Target, a DUF3168 domain-containing protein from Pediococcus: MIDLTNYLPPDEDLIVSARRALMALTENVITTNDDNNVEFPQIIVGVQNDIDQPDFKNANQMRYTLKVDIYVDLDEAFIGMRMRRVVEKLLTKLQLERYASRYVPGSLSSPTLEDNSTSRPLWHGVILLDYLLIFMKEEEI

Starting design, a 66-residue minibinder: MESISFKSEDFQSVIKLFFRIQNDRDVNFEFELFYDDDSGEFILELEPSSASSDIIERLREFLESR

Folding the sequences together gives this model.
């Protein structure tokens, strides 16, 4: 039987480590969107893409794109813009728990997205950046 | 110049060093990563792409600062 409670995959280490680092900005850092969570500022952390870059015979090299969403009330948009800059600084220095990681220079993108929610005007900022991780090829699961 | 090696039983320690070396823009290396069954260690071998003594010394200082 595979023991899932003691397994820390690379993408989960990235998400959990990023969440921990970003809690310096707000208590409301989540990894799963929850429509009932209406507390702002809110930060959502997830892995958007994972691309296999097979440069090694005995190990996997993966390029992960971390996505961070920042929501604040629209009338406090300047707070959101400041939070985004701090997030960028924290994430380019991010250290993981189990895995070595390398921020990919030039991968940082920080768009502001239109939020067409009809119930609450929000400012929505996004940070995207990539990390390389290298880890042993798993035998079989 | 001779290759310079780093060895560890912990794969992620070797990768952490590899990434740290890659972040140094002034240093270009050819590298080989393998597992030595006899010692039970992962081995990162580095070959500087130039024979410059300055590059070799920086690499030694980096490895010793670990």
């Amino acid at each position: 039987m595979i023991d899932l409670t003691n397994y820390l995959p690379p993408d989960e280490d990235l998400i959990v480590s990023a969440r921990r680092a970003l809690m310096a900005l707000t208590e409301n850092v989540i990894t799963t969107n929850d429509d009932n969570n209406v507390e702002f500022p809110q930060i959502i952390v997830g892995v958007q893409n994972d691309i296999d870059q097979p440069d090694f015979k005995n190990a996997n090299q993966m390029r992960y794109t971390l996505k961070v969403d920042i929501y604040v009330d629209l009338d406090e948009a300047f707070i959101g813009m400041r939070m985004r800059r701090v997030v960028e600084k924290l994430l380019t220095k991010l250290q993981l728990e189990r895995y070595a990681s390398r921020y990919v220079p030039g991968s940082l993108s920080s768009p502001t997205l239109e939020d067409n929610s009809t119930s609450r005007p929000l400012w929505h900022g996004v940070i995207l950046l990539d990390y390389l991780l290298i880890f042993m090829k798993e035998e079989e699961i | 110049m001779e290759s310079i090696s780093f060895k560890s039983e912990d794969f992620q320690s070797v990768i952490k060093l590899f990434f740290r070396i890659q972040n140094d823009r002034d240093v270009n290396f050819e590298f080989e990563l393998f597992y030595d069954d006899d010692s039970g260690e992962f081995i990162l071998e580095l070959e500087p792409s130039s024979a410059s003594s300055d590059i070799i010394e920086r690499l030694r200082e980096f490895l010793e600062s670990r």

The site centred on a hydrophobic patch of target strand residues, A59 and L132 to M136, flanked by the loop carrying F56 and by the stretch from T92 to P105. The binder's first helix laid F11, I15, F18 and F19 on this surface, while its Q12 hydrogen-bonded to the target backbone and its N23 to target R102. From the binder's strands, F31 reached target F56 and F42 reached target M136. All structures and changes in binding described here were predicted, not measured.

## Design 1

As for F19->M, Q22->H, N23->S and F31->M, the binder was predicted to bind worse than the starting design. Binder F19 had covered target A100 to R102 and L132 to I134, Q22 and N23 had engaged target R102, and F31 had rested on target F56. The variant could not be placed reliably. Trading two rings for flexible methionines may have loosened the packing, but no change was isolated.

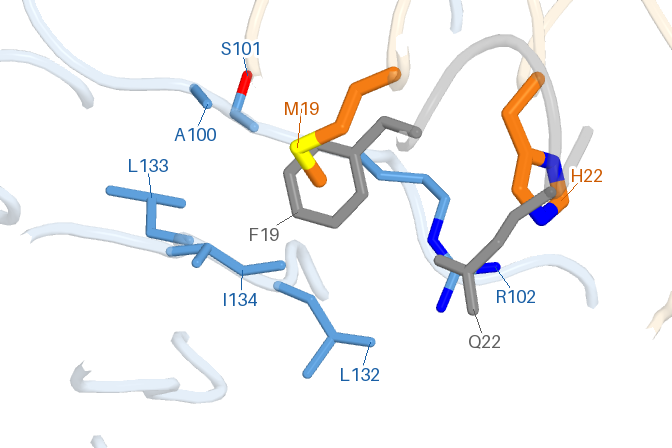
F19->M and Q22->H near target A100 to R102 and L132 to I134, with old side chains gray, new ones orange and target residues blue. These views use one predicted model apiece and draw its polar contacts as dashes; the description keeps to bonds found in a majority of the models.

## Design 2

As a variant of the starting design, F11->W was a far weaker binder in the prediction. Binder F11 had nestled against target A59, I134, F135 and M136. No dependable pose emerged with tryptophan, whose larger ring may not have fitted that space.

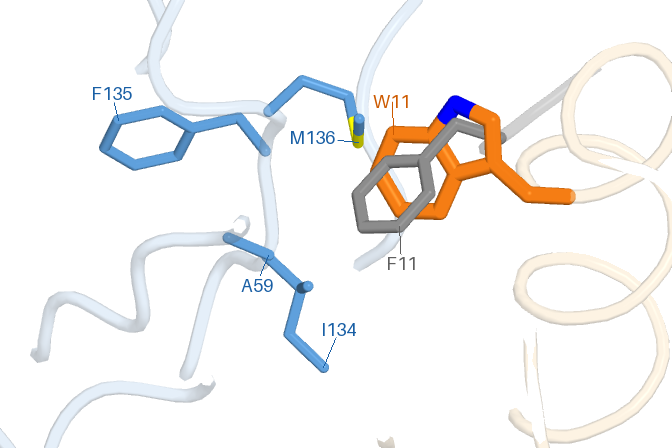
F11->W beside target A59, I134, F135 and M136.

## Design 3

After Q12->F, F18->I, F19->L and N23->W, the predicted affinity was far lower. The first helix gave up two hydrogen-bonding amides and two rings that had met target I134. Either loss could have mattered, and the new contacts were uncertain.

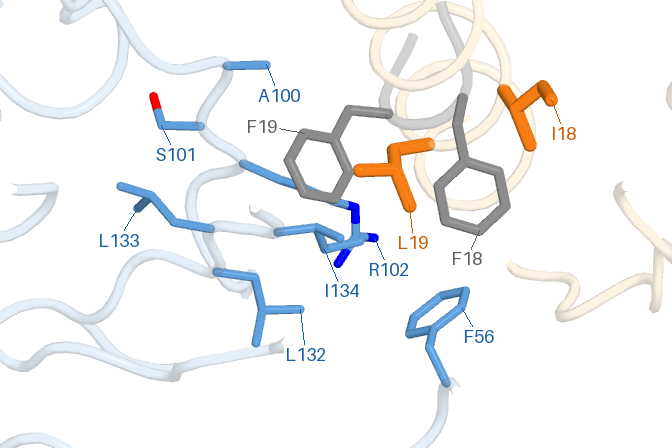
F19->L and F18->I, laid onto the earlier pose, near target F56, R102 and I134.

## Design 4

With F11->E, I15->T, K16->F and F19->Y, the binder ended up with worse modelled binding. Binder F11, I15 and F19 had all packed around target I134, while K16 only grazed target A100. The new arrangement was unresolved, but burying a charge and hydroxyl groups on a hydrophobic patch would plausibly be costly.

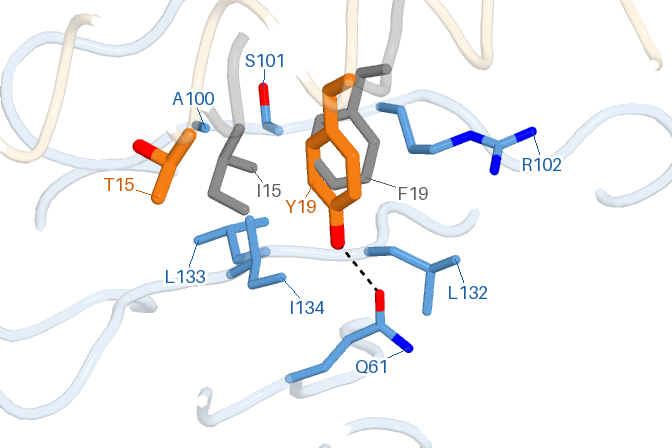
F19->Y and I15->T with target Q61, A100, R102 and I134.

## Design 5

The variant carrying F11->L and F19->W was a weaker predicted binder than the starting design. Both helix positions stayed hydrophobic, yet their broad contacts around target I134 gave way to an uncertain pose. This suggested that shape mattered as well as hydrophobicity.

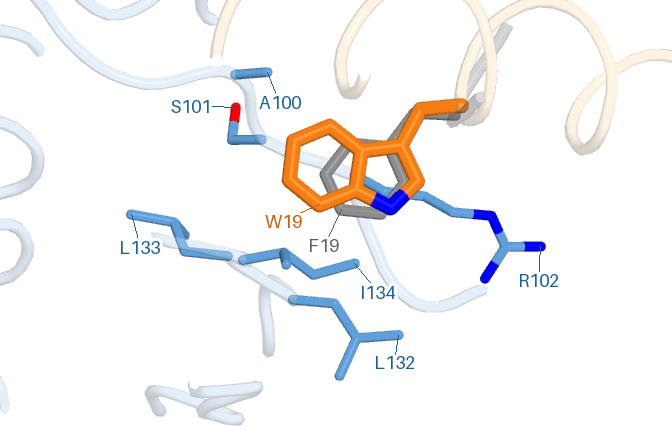
F19->W, overlaid on the earlier pose, with target A100 to R102 and L132 to I134.

## Design 6

After F11->M and F42->Y, the computed affinity was much lower. Binder F11 and the third-strand F42 had both leaned on target M136, and their replacements could not be located with confidence. The lost ring, the added hydroxyl or both may have disturbed that packing.

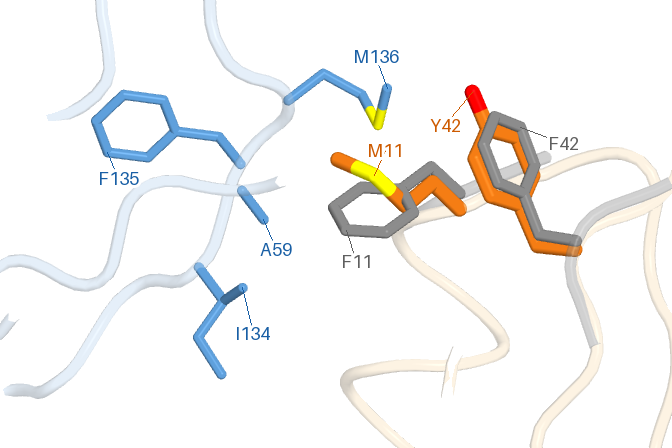
F11->M and F42->Y, laid onto the earlier pose, near target A59 and I134 to M136.

## Design 7

As for K16->R, the binder was expected to bind about as well as before. Arginine kept the positive charge on the first helix and packed against target A100, which lysine had only brushed. The closer contact brought no clear benefit, and the change was not kept.

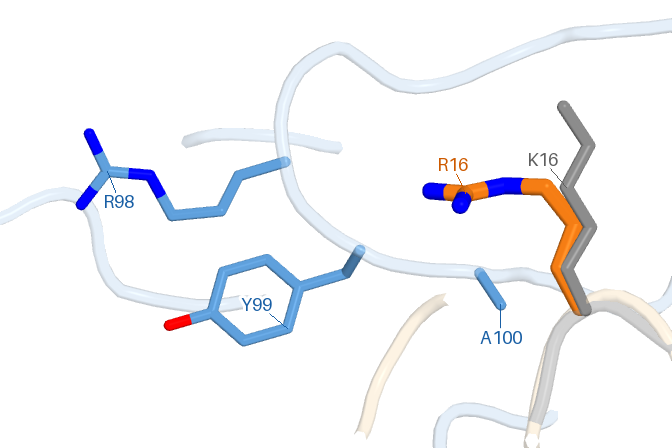
K16->R beside target R98, Y99 and A100.

## Design 8

As a variant of the starting design, K16->A with N23->E was predicted to be about equally effective. Alanine, like lysine, scarcely reached target A100, and the hydrogen bond from binder position 23 to target R102 dwindled to a marginal contact. Neither original side chain therefore seemed essential, and the starting design was retained.

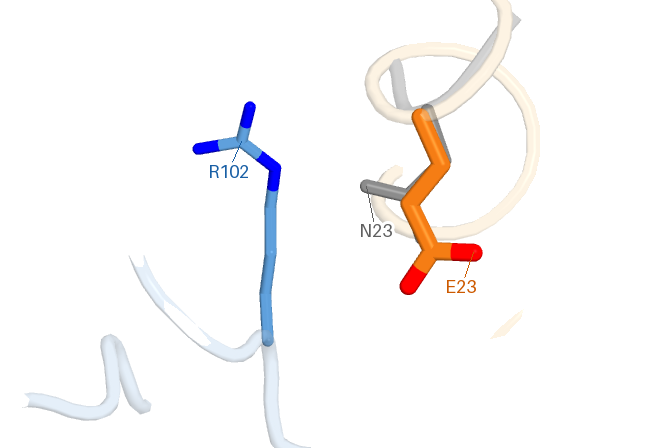
N23->E beside target R102.

## Design 9

After F18->L and F19->Y, the modelled affinity was lower. Both binder rings had lain against target I134, and the variant had no well-defined placement. A smaller side chain at 18 or a hydroxyl at 19 may have spoiled the fit.

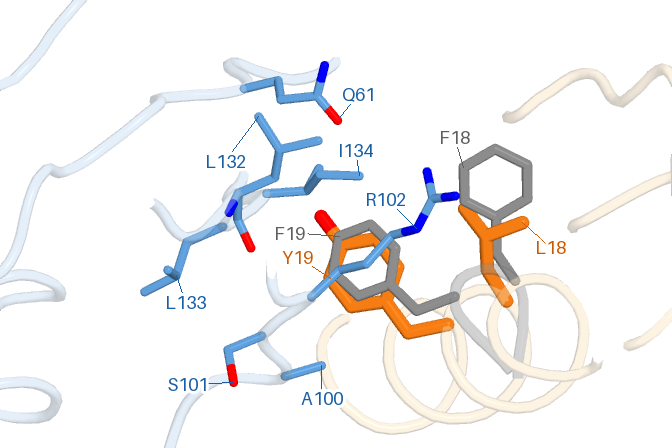
F19->Y and F18->L with target Q61, A100, R102 and I134.

## Design 10

With F31->Y, predicted binding ended up about the same. Tyrosine on the binder's second strand packed against target F56 as phenylalanine had, so the hydroxyl appeared to be tolerated without helping. The change was not carried forward.

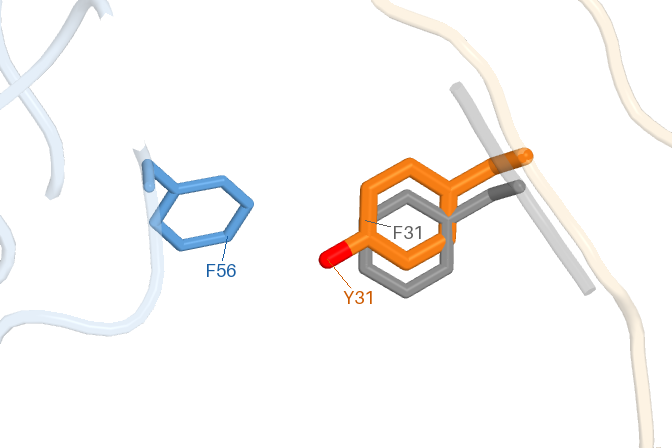
F31->Y beside target F56.

## Design 11

The variant with F11->W and I15->K was computed to be a far weaker binder. Binder I15 had contacted target A100 and I134, sharing the latter with F11, and no trustworthy pose remained. Lysine would suit such a surface poorly, but F11->W alone had already caused a large predicted loss.

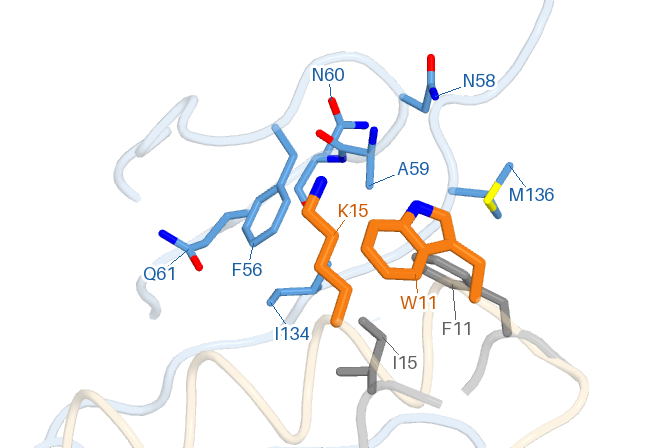
F11->W and I15->K, overlaid on the earlier pose, near target F56, A59, I134 and M136.

## Design 12

After K16->L and F31->V, the expected affinity was lower. Binder K16 had hardly engaged target A100, whereas F31 had packed against target F56. The new contacts were unclear, but since position 16 had tolerated other residues, the lost ring at 31 seemed the likelier cause.

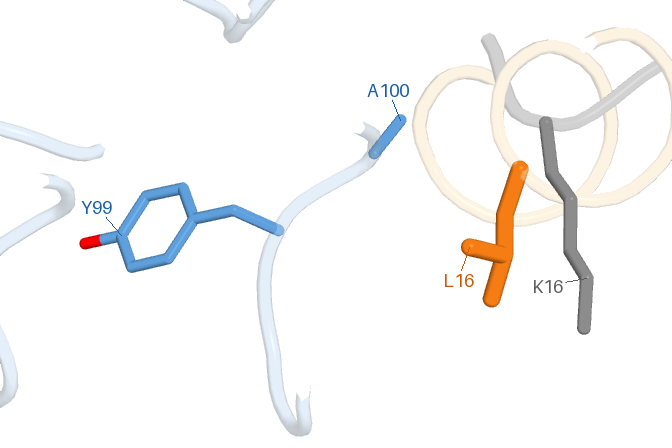
K16->L beside target Y99 and A100.

## Design 13

As for F18->I and F19->Y, the binder was predicted to bind far worse. Two phenylalanines that had met target I134 were replaced, and the pose became unreliable. The sequence differed from design 9 only in having isoleucine for leucine at 18, so the β-branched residue may have suited the helix or its packing less well.

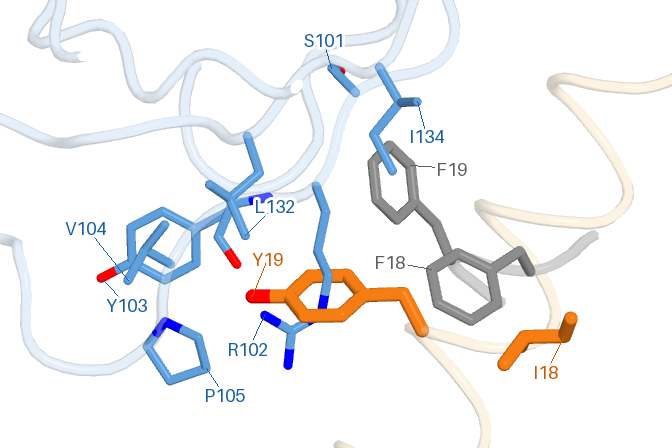
F19->Y and F18->I, laid onto the earlier pose, near target S101 to P105, L132 and I134.

## Design 14

As a variant of the starting design, the combination of K16->R, Q22->E, N23->Q and N28->Y was a stronger predicted binder. It became the best design so far, and all four changes were carried forward.

Where K16 had only skimmed target A100, binder R16 packed against it and hydrogen-bonded to the backbone of target L96 and Y99. Binder E22 turned a packing contact with target R102 into a salt bridge. The longer Q23 exchanged the hydrogen bond to R102 for bonds to target K93, Q95 and the S101 backbone. In a binder loop, Y28 lay against target R102 and P105, where asparagine had made no lasting contact.

The pose also shifted. Binder S8 met target M136, and F29 gained a backbone hydrogen bond with target R102. Binder Q12 left target Y99, A100 and I134 to bond with the R98 backbone. Because K16->R alone had been about neutral, the gain presumably needed at least one of the other changes.

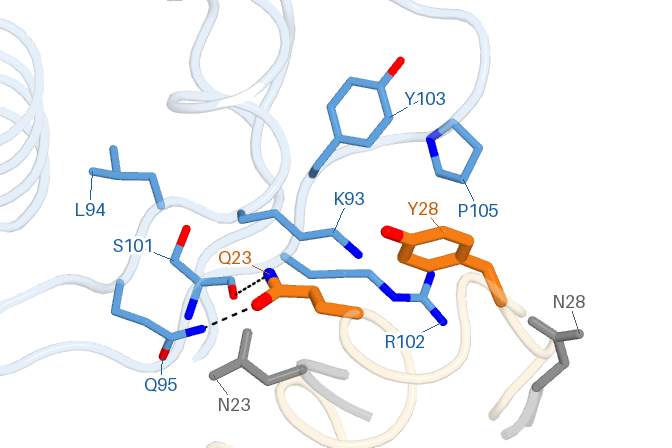
N23->Q and N28->Y, with the old binder laid onto the new pose, near target K93, Q95, S101, R102 and P105.

## Design 15

After R16->H and F29->H, the predicted affinity was lower than that of design 14. Binder R16 had bonded to the target backbone at L96 and Y99, and the backbone of loop residue F29 to target R102. Histidine lacks arginine's reach, which may have mattered, but the pose was uncertain and the two changes were not separated.

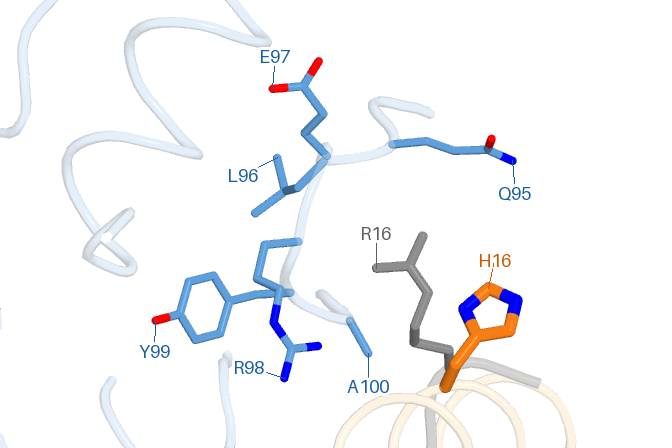
R16->H beside target Q95 to A100.

## Design 16

With F29->I, the binder ended up with better modelled binding, and this became the best design so far. The loop's backbone hydrogen bond to target R102 persisted. Binder Q23 gained packing against target K93, while binder S8, F31 and D37 lost packing against target M136, L132 and K57, respectively. These contacts did not readily explain the improvement.

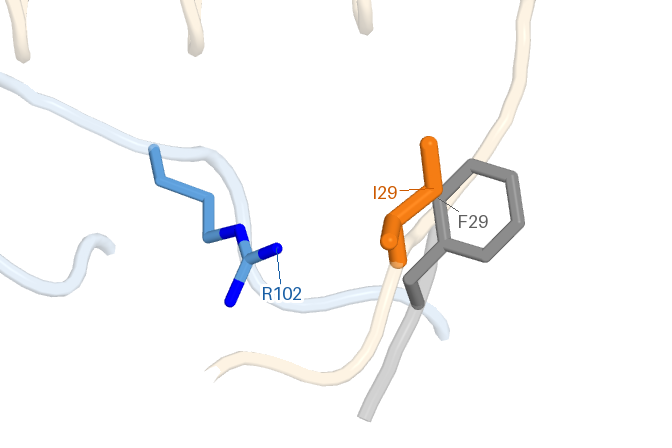
F29->I beside target R102.

## Design 17

As a variant of design 16, the set F11->M, F19->L, F31->W and L33->R was a far weaker binder in the prediction. Binder F11, F19 and F31 had converged on target I134, and F31 and L33 on target F56. No credible pose was found. Removing two rings, enlarging another and placing a charge beside target F56 could each have disrupted the hydrophobic packing.

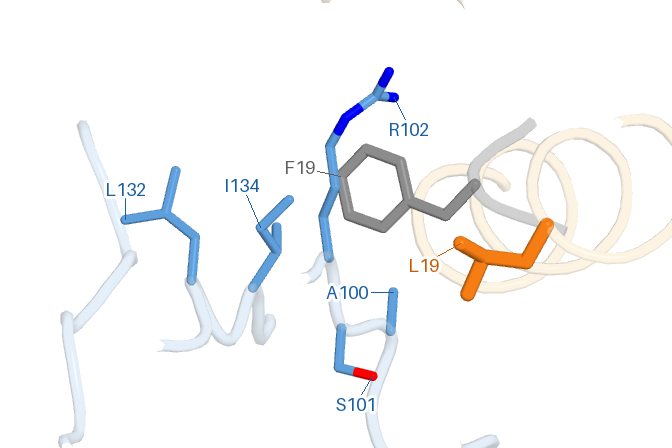
F19->L with target A100 to R102, L132 and I134.

## Design 18

After I15->F and S53->E, the computed affinity was higher than that of design 16, and both changes were kept. Binder I15 had rested on target A100, whereas F15 packed against target I134. Position 53, in the binder's second helix, made no steady target contact before or after. The added ring was the more direct explanation, although an effect of glutamate on charge or helix stability could not be excluded.

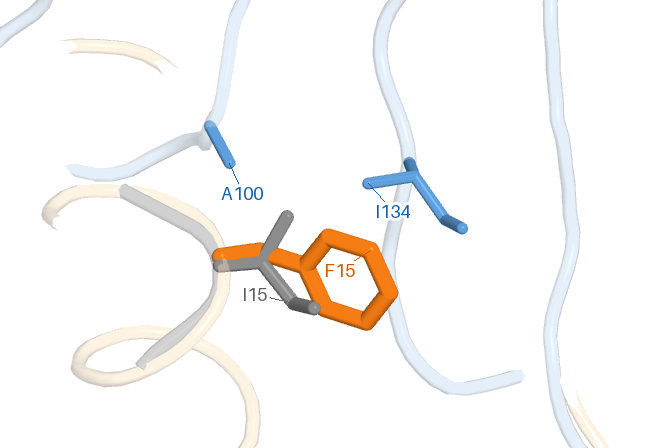
I15->F beside target A100 and I134.

## Final design

Design 18 was the best overall: MESISFKSEDFQSVFRLFFRIEQDRDVYIEFELFYDDDSGEFILELEPSSASEDIIERLREFLESR

It carried I15->F, K16->R, Q22->E, N23->Q, N28->Y, F29->I and S53->E. It was predicted to bind far better than the starting design, with a confidently modelled interface.

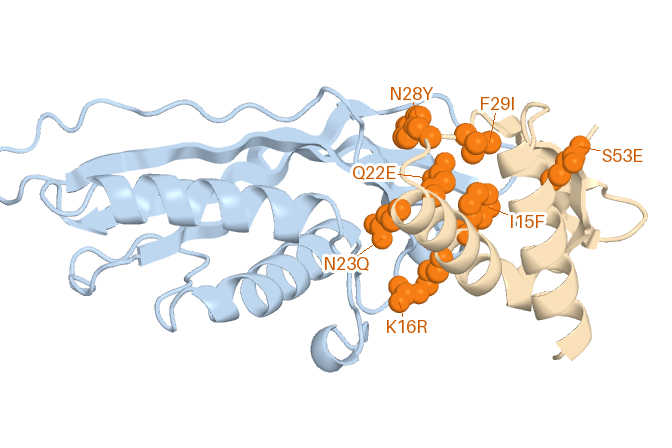
The final complex, with the target pale blue, the binder pale orange and side chains that differ from the start as orange spheres.

## What the predictions favored

The predictions favored phenylalanines at binder positions 11, 15 and 19, gathered around target I134. The binder's strands supported this core, with F42 on target M136 and with L33 and an aromatic residue at 31 on target F56. At the rim, the preferred binder combined long polar side chains: R16 for the target's loop backbone, E22 for target R102 and Q23 for target Q95. In the binder's loop, Y28 covered target R102 and P105, and isoleucine was preferred to phenylalanine at 29.

The clearest thing to avoid was tryptophan at binder position 11. Every design that replaced F11, F18 or F19, put a polar residue at 15 or removed the ring at 31 also had weaker predicted binding, although nearly all of those changes came in combination. Overall, the predictions favored keeping the phenylalanine core intact and adding hydrogen bonds, complementary charge and packing around it.